Designing a minibinder for an FKBP-type isomerase

The target is the FKBP-type peptidyl-prolyl cis-trans isomerase from Saccharicrinis aurantiacus.

Target sequence: MSKTRKISPNEEAEQTMVAMQTALKAKMKALKNFAQDKLEAFEESEELEMGVRIYKESNNYGTKLPNGQTVKVSYQGYLPNGRKIDSGNIVFSIGQKDMIAGFSIGAQALQQGEEATIFIPSSAAYGKSGSGKDIKPYTTLIFDMTLKDIL

Starting binder sequence: QKLSPEERAREGIQKYVEATSNPEKFKKAIEEVLKHEEEDRKAGIIPGMGLFKPDSPRGKKKREEYERRQ

The predicted pose of the binder on its target:
Amino acid sequence: MSKTRKISPNEEAEQTMVAMQTALKAKMKALKNFAQDKLEAFEESEELEMGVRIYKESNNYGTKLPNGQTVKVSYQGYLPNGRKIDSGNIVFSIGQKDMIAGFSIGAQALQQGEEATIFIPSSAAYGKSGSGKDIKPYTTLIFDMTLKDIL
Amino acid sequence: QKLSPEERAREGIQKYVEATSNPEKFKKAIEEVLKHEEEDRKAGIIPGMGLFKPDSPRGKKKREEYERRQ
Repeated sequence: MSKTRKISPNEEAEQTMVAMQTALKAKMKALKNFAQDKLEAFEESEELEMGVRIYKESNNYGTKLPNGQTVKVSYQGYLPNGRKIDSGNIVFSIGQKDMIAGFSIGAQALQQGEEATIFIPSSAAYGKSGSGKDIKPYTTLIFDMTLKDIL
Repeated sequence: QKLSPEERAREGIQKYVEATSNPEKFKKAIEEVLKHEEEDRKAGIIPGMGLFKPDSPRGKKKREEYERRQ
């Protein structure tokens, strides 16, 4: 014969509060690590065009992909505070005019299979105007990207 | 003092790192991030929103989709 016990409303509220506190602490740690890791990567990054900077996880050497080259890129996009604003896989042409210039500048510096962190100043992104409510004026963007395929 | 594009980008990251050393400022910054994550959870991330210029046809389409989902 099994016995079932119901937790009281007070016990349920306490469990919920503890879970929220734990999640907040985990998020604070994650965002602090993000900030430290990205600053370190920025300090070790190399300069590209328009003030774009790249930090490569590998040190492969190669020539810049030409404008017009079709590529497939996997990416995660962030604000400096660690908020993710975009992620996915995209097939596009390097230099495609309907995209922010900094994304193409970063991608064309990669060799196939390379992973990198790309730091895009606002002048190569959304500039003084920003974009909607989520990307304020003069906002730096950070992309982790992988060049999956050169097509 | 006028900052280059690179110096401006670094300043943004460094300010956030410095904020992590002040518990009250950091907690407020986290609350803002959590608020936006909840909004994004309801709407979902729409691939390309951080890539396309807002005045382009695709940028307009992505922005309209995001707003419709909120």

Every structure and binding outcome described here is a computational prediction rather than a measurement.

Problem: The starting binder is our parent sequence, the best design so far. Its Y16 rests against target A35, P80 and N81, while its G48 backbone hydrogen-bonds to target Y75 and D86. What does Y16M+G48H do?

Solution: The candidate is expected to reduce affinity and has no reliable binding pose, so the parent stays. Losing the aromatic ring or crowding the glycine's site could be responsible.

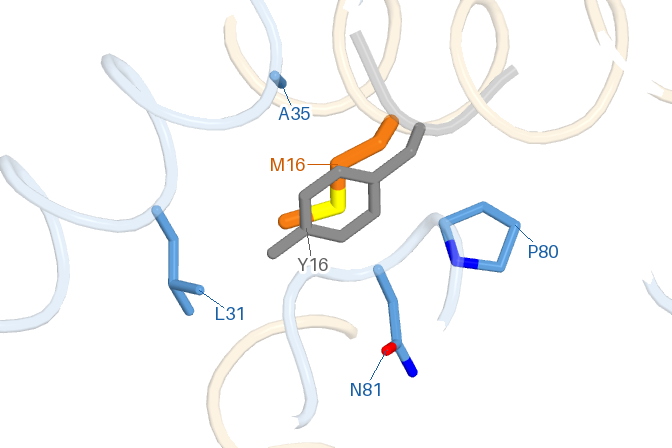
Y16M near target L31, A35, P80 and N81, with the old side chain gray, the new one orange and target residues blue. Dashes in these pictures mark polar contacts in a single prediction; only those that persist from model to model count as bonds in the text.

Problem: Binder L51 sits among target Y75, I90, M99, F103 and F143. Binder E39 lies near target D134, S56 touches target D98, and Y66 grazes target R83 and D134. How does E39R+L51Y+S56V+Y66H fare?

Solution: A large drop in affinity is expected, and the binder cannot be placed with confidence. Tyrosine may be too bulky and polar for leucine's hydrophobic pocket, though the other swaps could contribute.

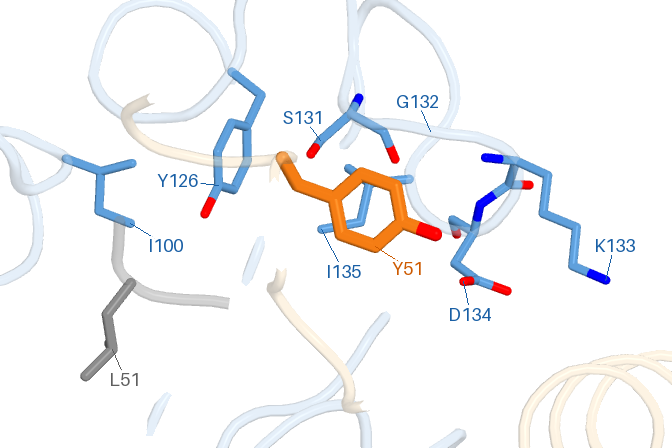
L51Y, laid onto the parent's pose, near target I100, Y126 and S131 through I135.

Problem: In the binder's second helix, H36 lies against target R83 and hydrogen-bonds to it. What follows from H36G alone?

Solution: This swap is expected to reduce affinity sharply, leaving the pose uncertain. Glycine has no side chain to offer R83 and tends to loosen helices, either of which may matter in this parent.

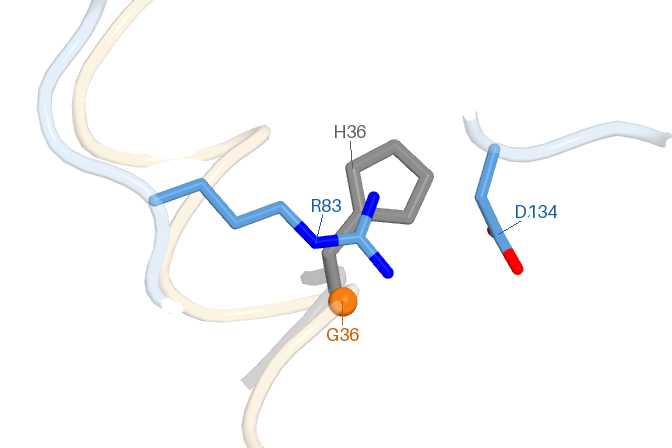
H36G beside target R83 and D134.

Problem: Binder Y16 meets target A35, P80 and N81, and H36 holds target R83. In the binder's loop, P47 skims target Y75, D86 and S87, while K53 hydrogen-bonds to the target backbone at K97 and D98. What about Y16W+H36E+P47Y+K53S?

Solution: Predicted affinity falls steeply, and no dependable pose emerges. Disturbing several hydrogen-bonding side chains together is a plausible cause.

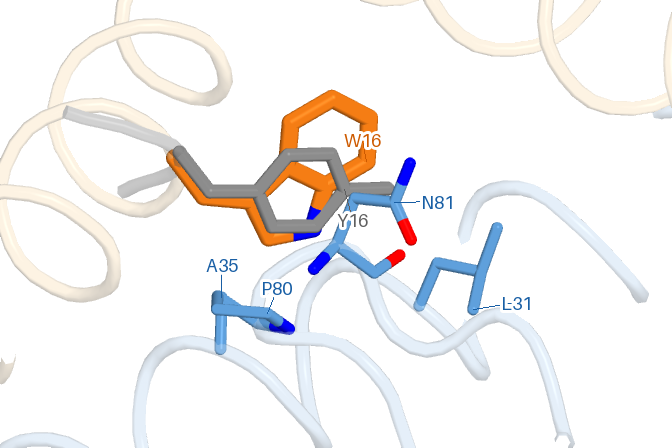
Y16W near target L31, A35, P80 and N81.

Problem: In the binder's first helix, A9 fits against target F42, P121 and T140, and V17 against target A35 and L39. Binder L51 fills its pocket, and Y66 grazes target R83 and D134. What does A9L+V17E+L51I+Y66E change?

Solution: It is expected to reduce affinity greatly, with no trustworthy pose. Leucine may overfill alanine's space, or binder E17 may bring charge onto a hydrophobic patch.

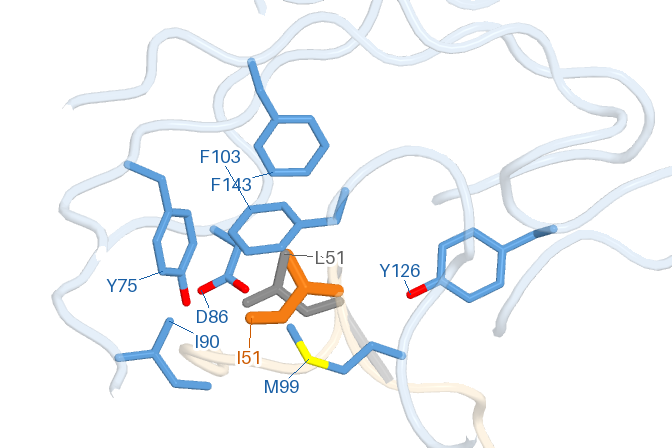
L51I among target Y75, I90, M99, F103 and F143.

Problem: Binder R8, H36 and I45 touch target Y138, R83 and D86, respectively. In the binder's loop, G50 makes backbone hydrogen bonds to target D86 and Y126. How does R8Q+H36G+I45Q+G50I compare?

Solution: The candidate is expected to enhance affinity and becomes the parent sequence. Binder I50 nestles among target G77, I85, D86, I135 and F143, while Q8 and Q45 hydrogen-bond to target S122 and S87, respectively. The added burial and bonds may offset H36G, which is costly alone, but no single swap can take the credit.

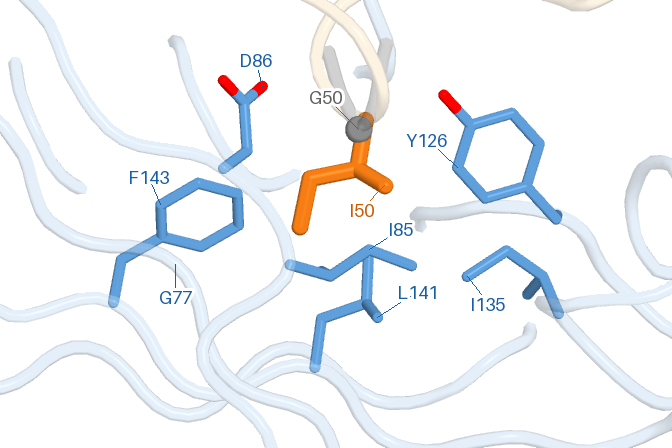
G50I among target G77, I85, D86, I135, L141 and F143.

Problem: In the binder's second helix, E39 now forms a salt bridge with target K133 but also sits near the acidic D134. What happens with E39K?

Solution: A large gain in affinity is expected, and the swap is carried forward. Binder K39 forms a salt bridge with target D134, and I50 additionally reaches target L141. Turning repulsion from D134 into attraction probably outweighs losing the K133 pairing.

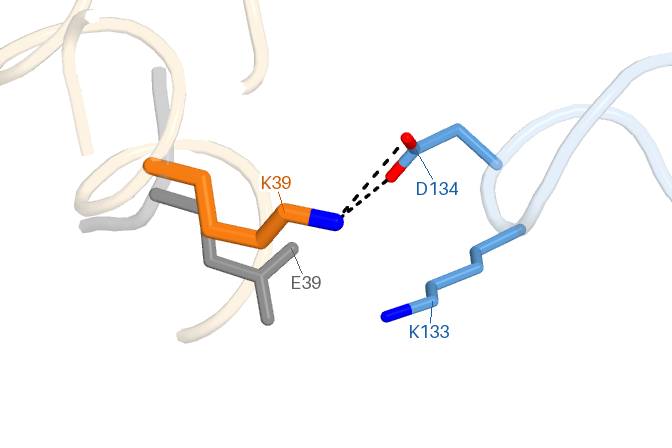
E39K beside target K133 and D134.

Problem: Binder I50 occupies the pocket lined by target I85, I135, L141 and F143, and L34 touches target K27. Binder P47 skims the area around target D86, and R63 brushes target S131 and G132. Where does L34A+P47I+I50A+R63M lead?

Solution: These swaps are expected to reduce affinity substantially. Binder A50 keeps target I85 and D86 but misses the rest of the pocket, and A34 has no stable partner. Lost hydrophobic contact is a likely cause, despite M63 settling against target G132 and K133.

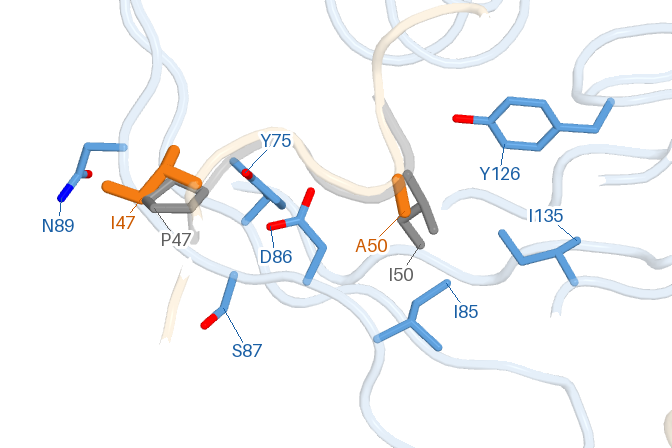
I50A+P47I near target Y75, I85, D86, S87 and I135.

Problem: Binder P47 makes only glancing contact, whereas F52 lies against target I90, D98 and M99. What is the effect of P47Y+F52E?

Solution: Affinity is predicted to be much lower. Binder Y47 reaches target I85, D134 and I135, but E52 retains only a backbone bond to target Y126, and binder G48 loses its hydrogen bonds. A carboxylate probably suits neither the hydrophobic patch nor nearby target D98, and the tyrosine may displace the loop.

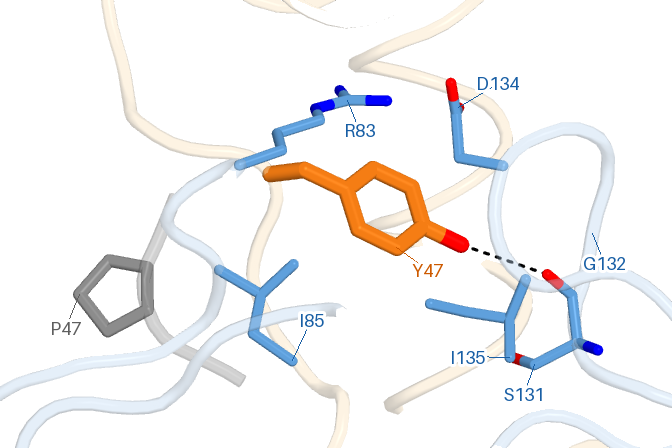
P47Y near target I85, S131, D134 and I135, with the old binder laid onto the new pose.

Problem: In the binder's first helix, P5 rests on target P121 and Q14 scarcely reaches target L39. How does P5F+Q14R turn out?

Solution: The pair is expected to reduce affinity strongly. Binder F5 adds target G51 and S123, while R14 only brushes target E43. However, binder E6 loses its packing and Q8 loses a bond to the target S122 backbone, suggesting that the added bulk unsettles its neighbors.

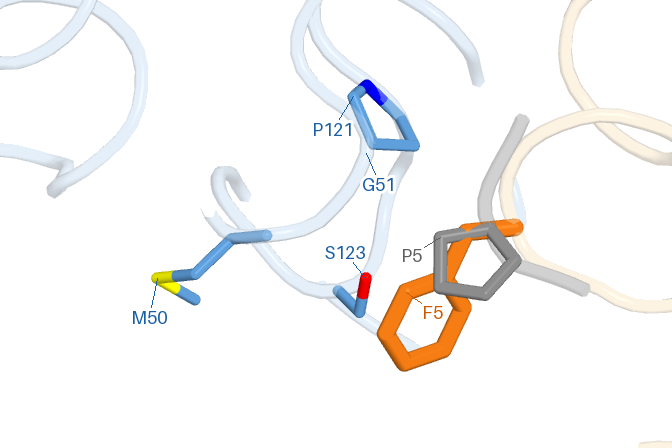
P5F near target M50, G51, P121 and S123.

Problem: Binder E6, R10, E32 and D40 form salt bridges with target R53, E43, K136 and R83, respectively. What comes of E6R+R10Y+E32R+D40Q?

Solution: Expected affinity drops a long way. Those bridges all disappear, and binder R6 faces the similarly charged target R53. Contacts from Y10 to target L39 and F42, and from Q40 to target R83, K84 and I85, apparently cannot replace the charge pairing.

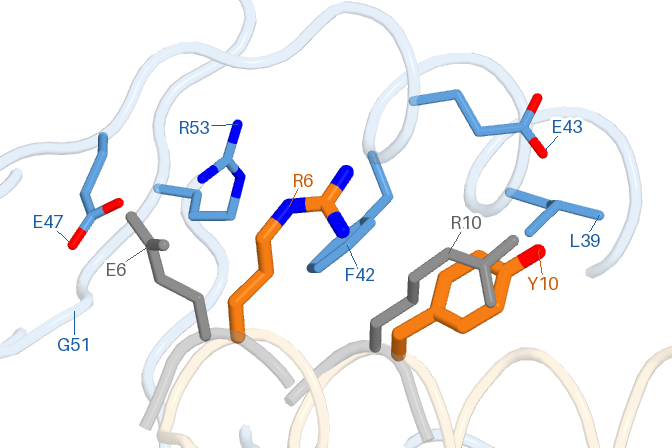
E6R+R10Y near target L39, F42, E43, E47 and R53.

Problem: Binder T20 touches target K32, and F52 covers target I90, D98 and M99. Does T20S+F52Y make a difference?

Solution: Predicted affinity is about unchanged, and the parent sequence stays. Binder S20 still meets target K32, while Y52 keeps target D98 and M99 but loses I90. Both swaps probably preserve enough of the original shape and chemistry.

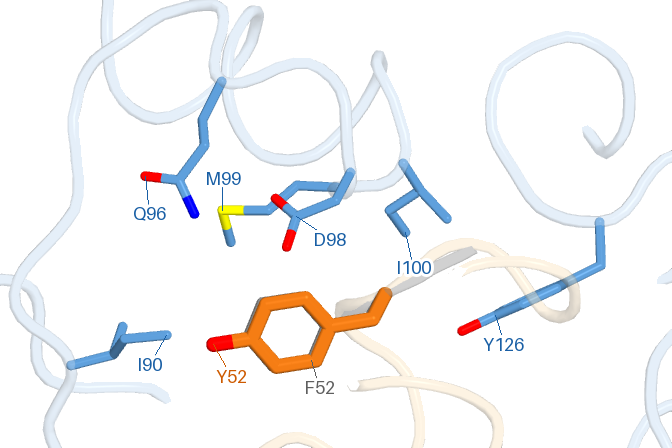
F52Y near target I90, D98, M99 and Y126.

Problem: Binder Q8 hydrogen-bonds to target S122, Y138 and T140, and G36 hardly meets target R83. Binder G48 bonds to target Y75 and D86, and F52 covers the patch around target M99. What does Q8N+G36E+G48Y+F52K do?

Solution: It is expected to reduce affinity severely, and its placement is unresolved. The shorter asparagine may miss its partners, while the loop swaps may distort the backbone and sacrifice aromatic packing.

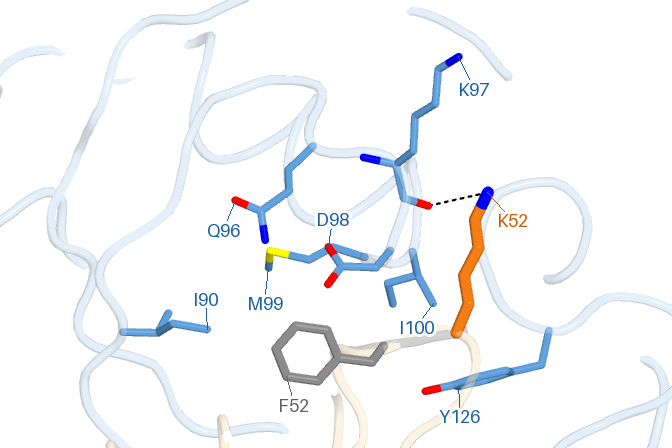
F52K near target I90, K97, D98 and M99.

Problem: Binder Q8 bonds around target S122, G36 grazes target R83, I50 fills the pocket beside target I85, and K53 bonds to target K97 and D98. How does Q8R+G36Q+I50G+K53P fare?

Solution: Much weaker binding is predicted, without a convincing pose. Restoring the starting residues at 8 and 50 presumably surrenders the contacts gained there, and proline lacks the backbone NH that could bond to target D98.

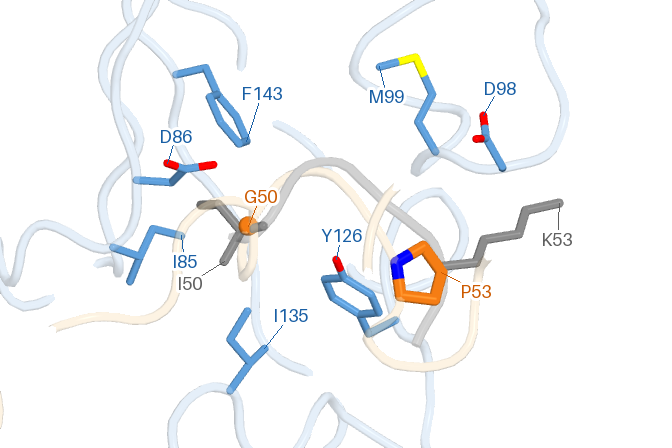
I50G+K53P near target I85, D86, D98, M99 and F143.

Problem: Binder I13 sits among target L39, F42, F119 and I142, and L51 in the pocket at target F103. Binder T20 touches target K32, and E32 pairs with target K136. What about I13L+T20G+E32T+L51I?

Solution: The candidate is expected to reduce affinity. Binder I51 keeps the pocket contacts, but L13 exchanges target F42 for K38, G20 makes little contact, and T32 loses the salt bridge. The cost may therefore lie in the helices.

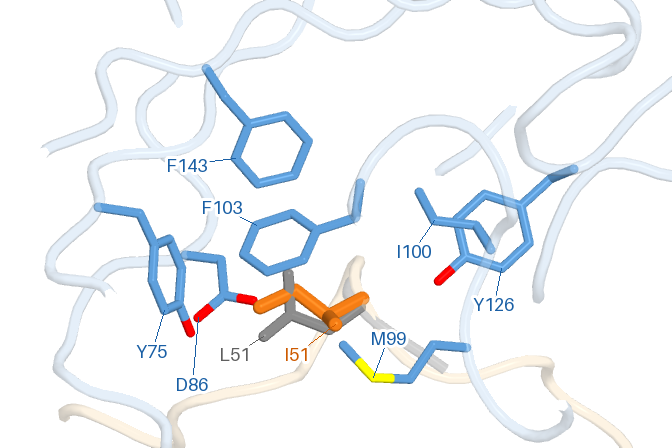
L51I among target Y75, M99, I100, F103 and F143.

Problem: In the binder's loop, M49 touches target D86 and bonds to it through the backbone, while P54 leans on target Y126. What results from M49R+P54A?

Solution: Together they are expected to enhance affinity, giving a new parent sequence. Binder R49 keeps the backbone bond, hydrogen-bonds to the target I85 backbone and forms a salt bridge with target D134, despite approaching the positive R83. Binder A54 touches target Y126 and S131. Further charge pairing may explain the gain, though neither swap is tested alone.

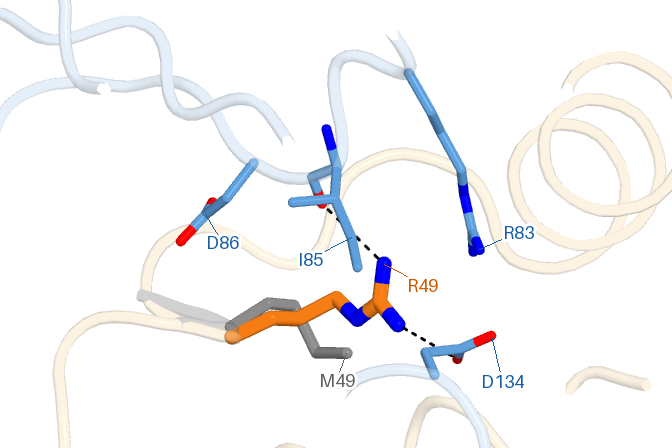
M49R near target R83, I85, D86 and D134.

Problem: Binder D40 forms a salt bridge with target R83, and A54 rests against target Y126 and S131. How does D40W+A54V compare?

Solution: A large loss of affinity is expected, so the parent stays. Binder W40 lies against target K84 and S87, while V54 keeps alanine's partners. Losing the acid may leave target R83 unbalanced beside the binder's positive K39 and R49.

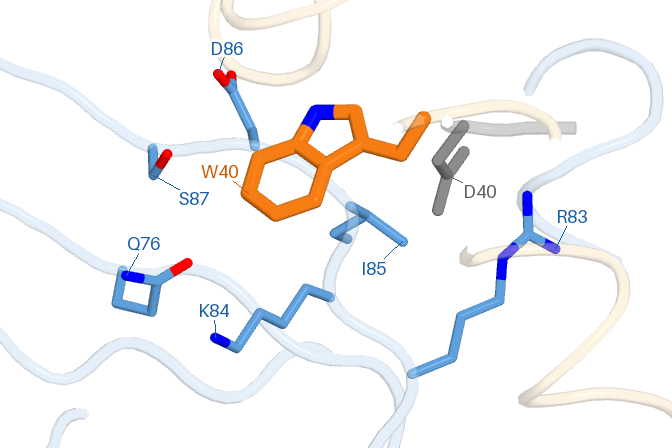
D40W near target R83, K84 and S87.

The best design overall carries R8Q+H36G+E39K+I45Q+M49R+G50I+P54A. Its interface is confidently modelled, and the swaps together are expected to enhance affinity greatly over the start.

Final binder sequence: QKLSPEEQAREGIQKYVEATSNPEKFKKAIEEVLKGEEKDRKAGQIPGRILFKADSPRGKKKREEYERRQ

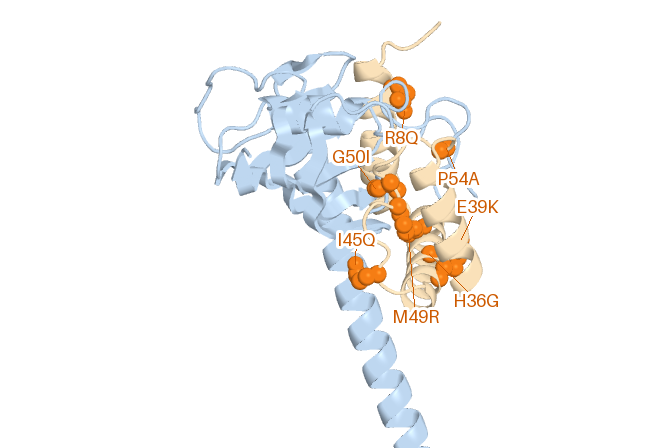
The final complex, with the target pale blue, the binder pale orange and side chains that differ from the start as orange spheres.

For this target, the predictions favor a binder loop with hydrophobic I50 and L51 in the pockets around target F143, and an aromatic ring at 52 against target M99. Backbone hydrogen bonds from binder 48 through 53 hold that loop in place. Along the first helix, they favor small A9, hydrophobic I13 and V17, and Y16, with Q8 bonding around target S122.

The favored charges are positive at binder 39 and 49 for target D134, and negative at 40 for target R83, with binder E6 and R10 paired to target R53 and E43. Changes to avoid include breaking those pairs, shrinking I50, putting charge at 52, and adding bulk at 5 or 48, although each warning comes from candidates with several swaps.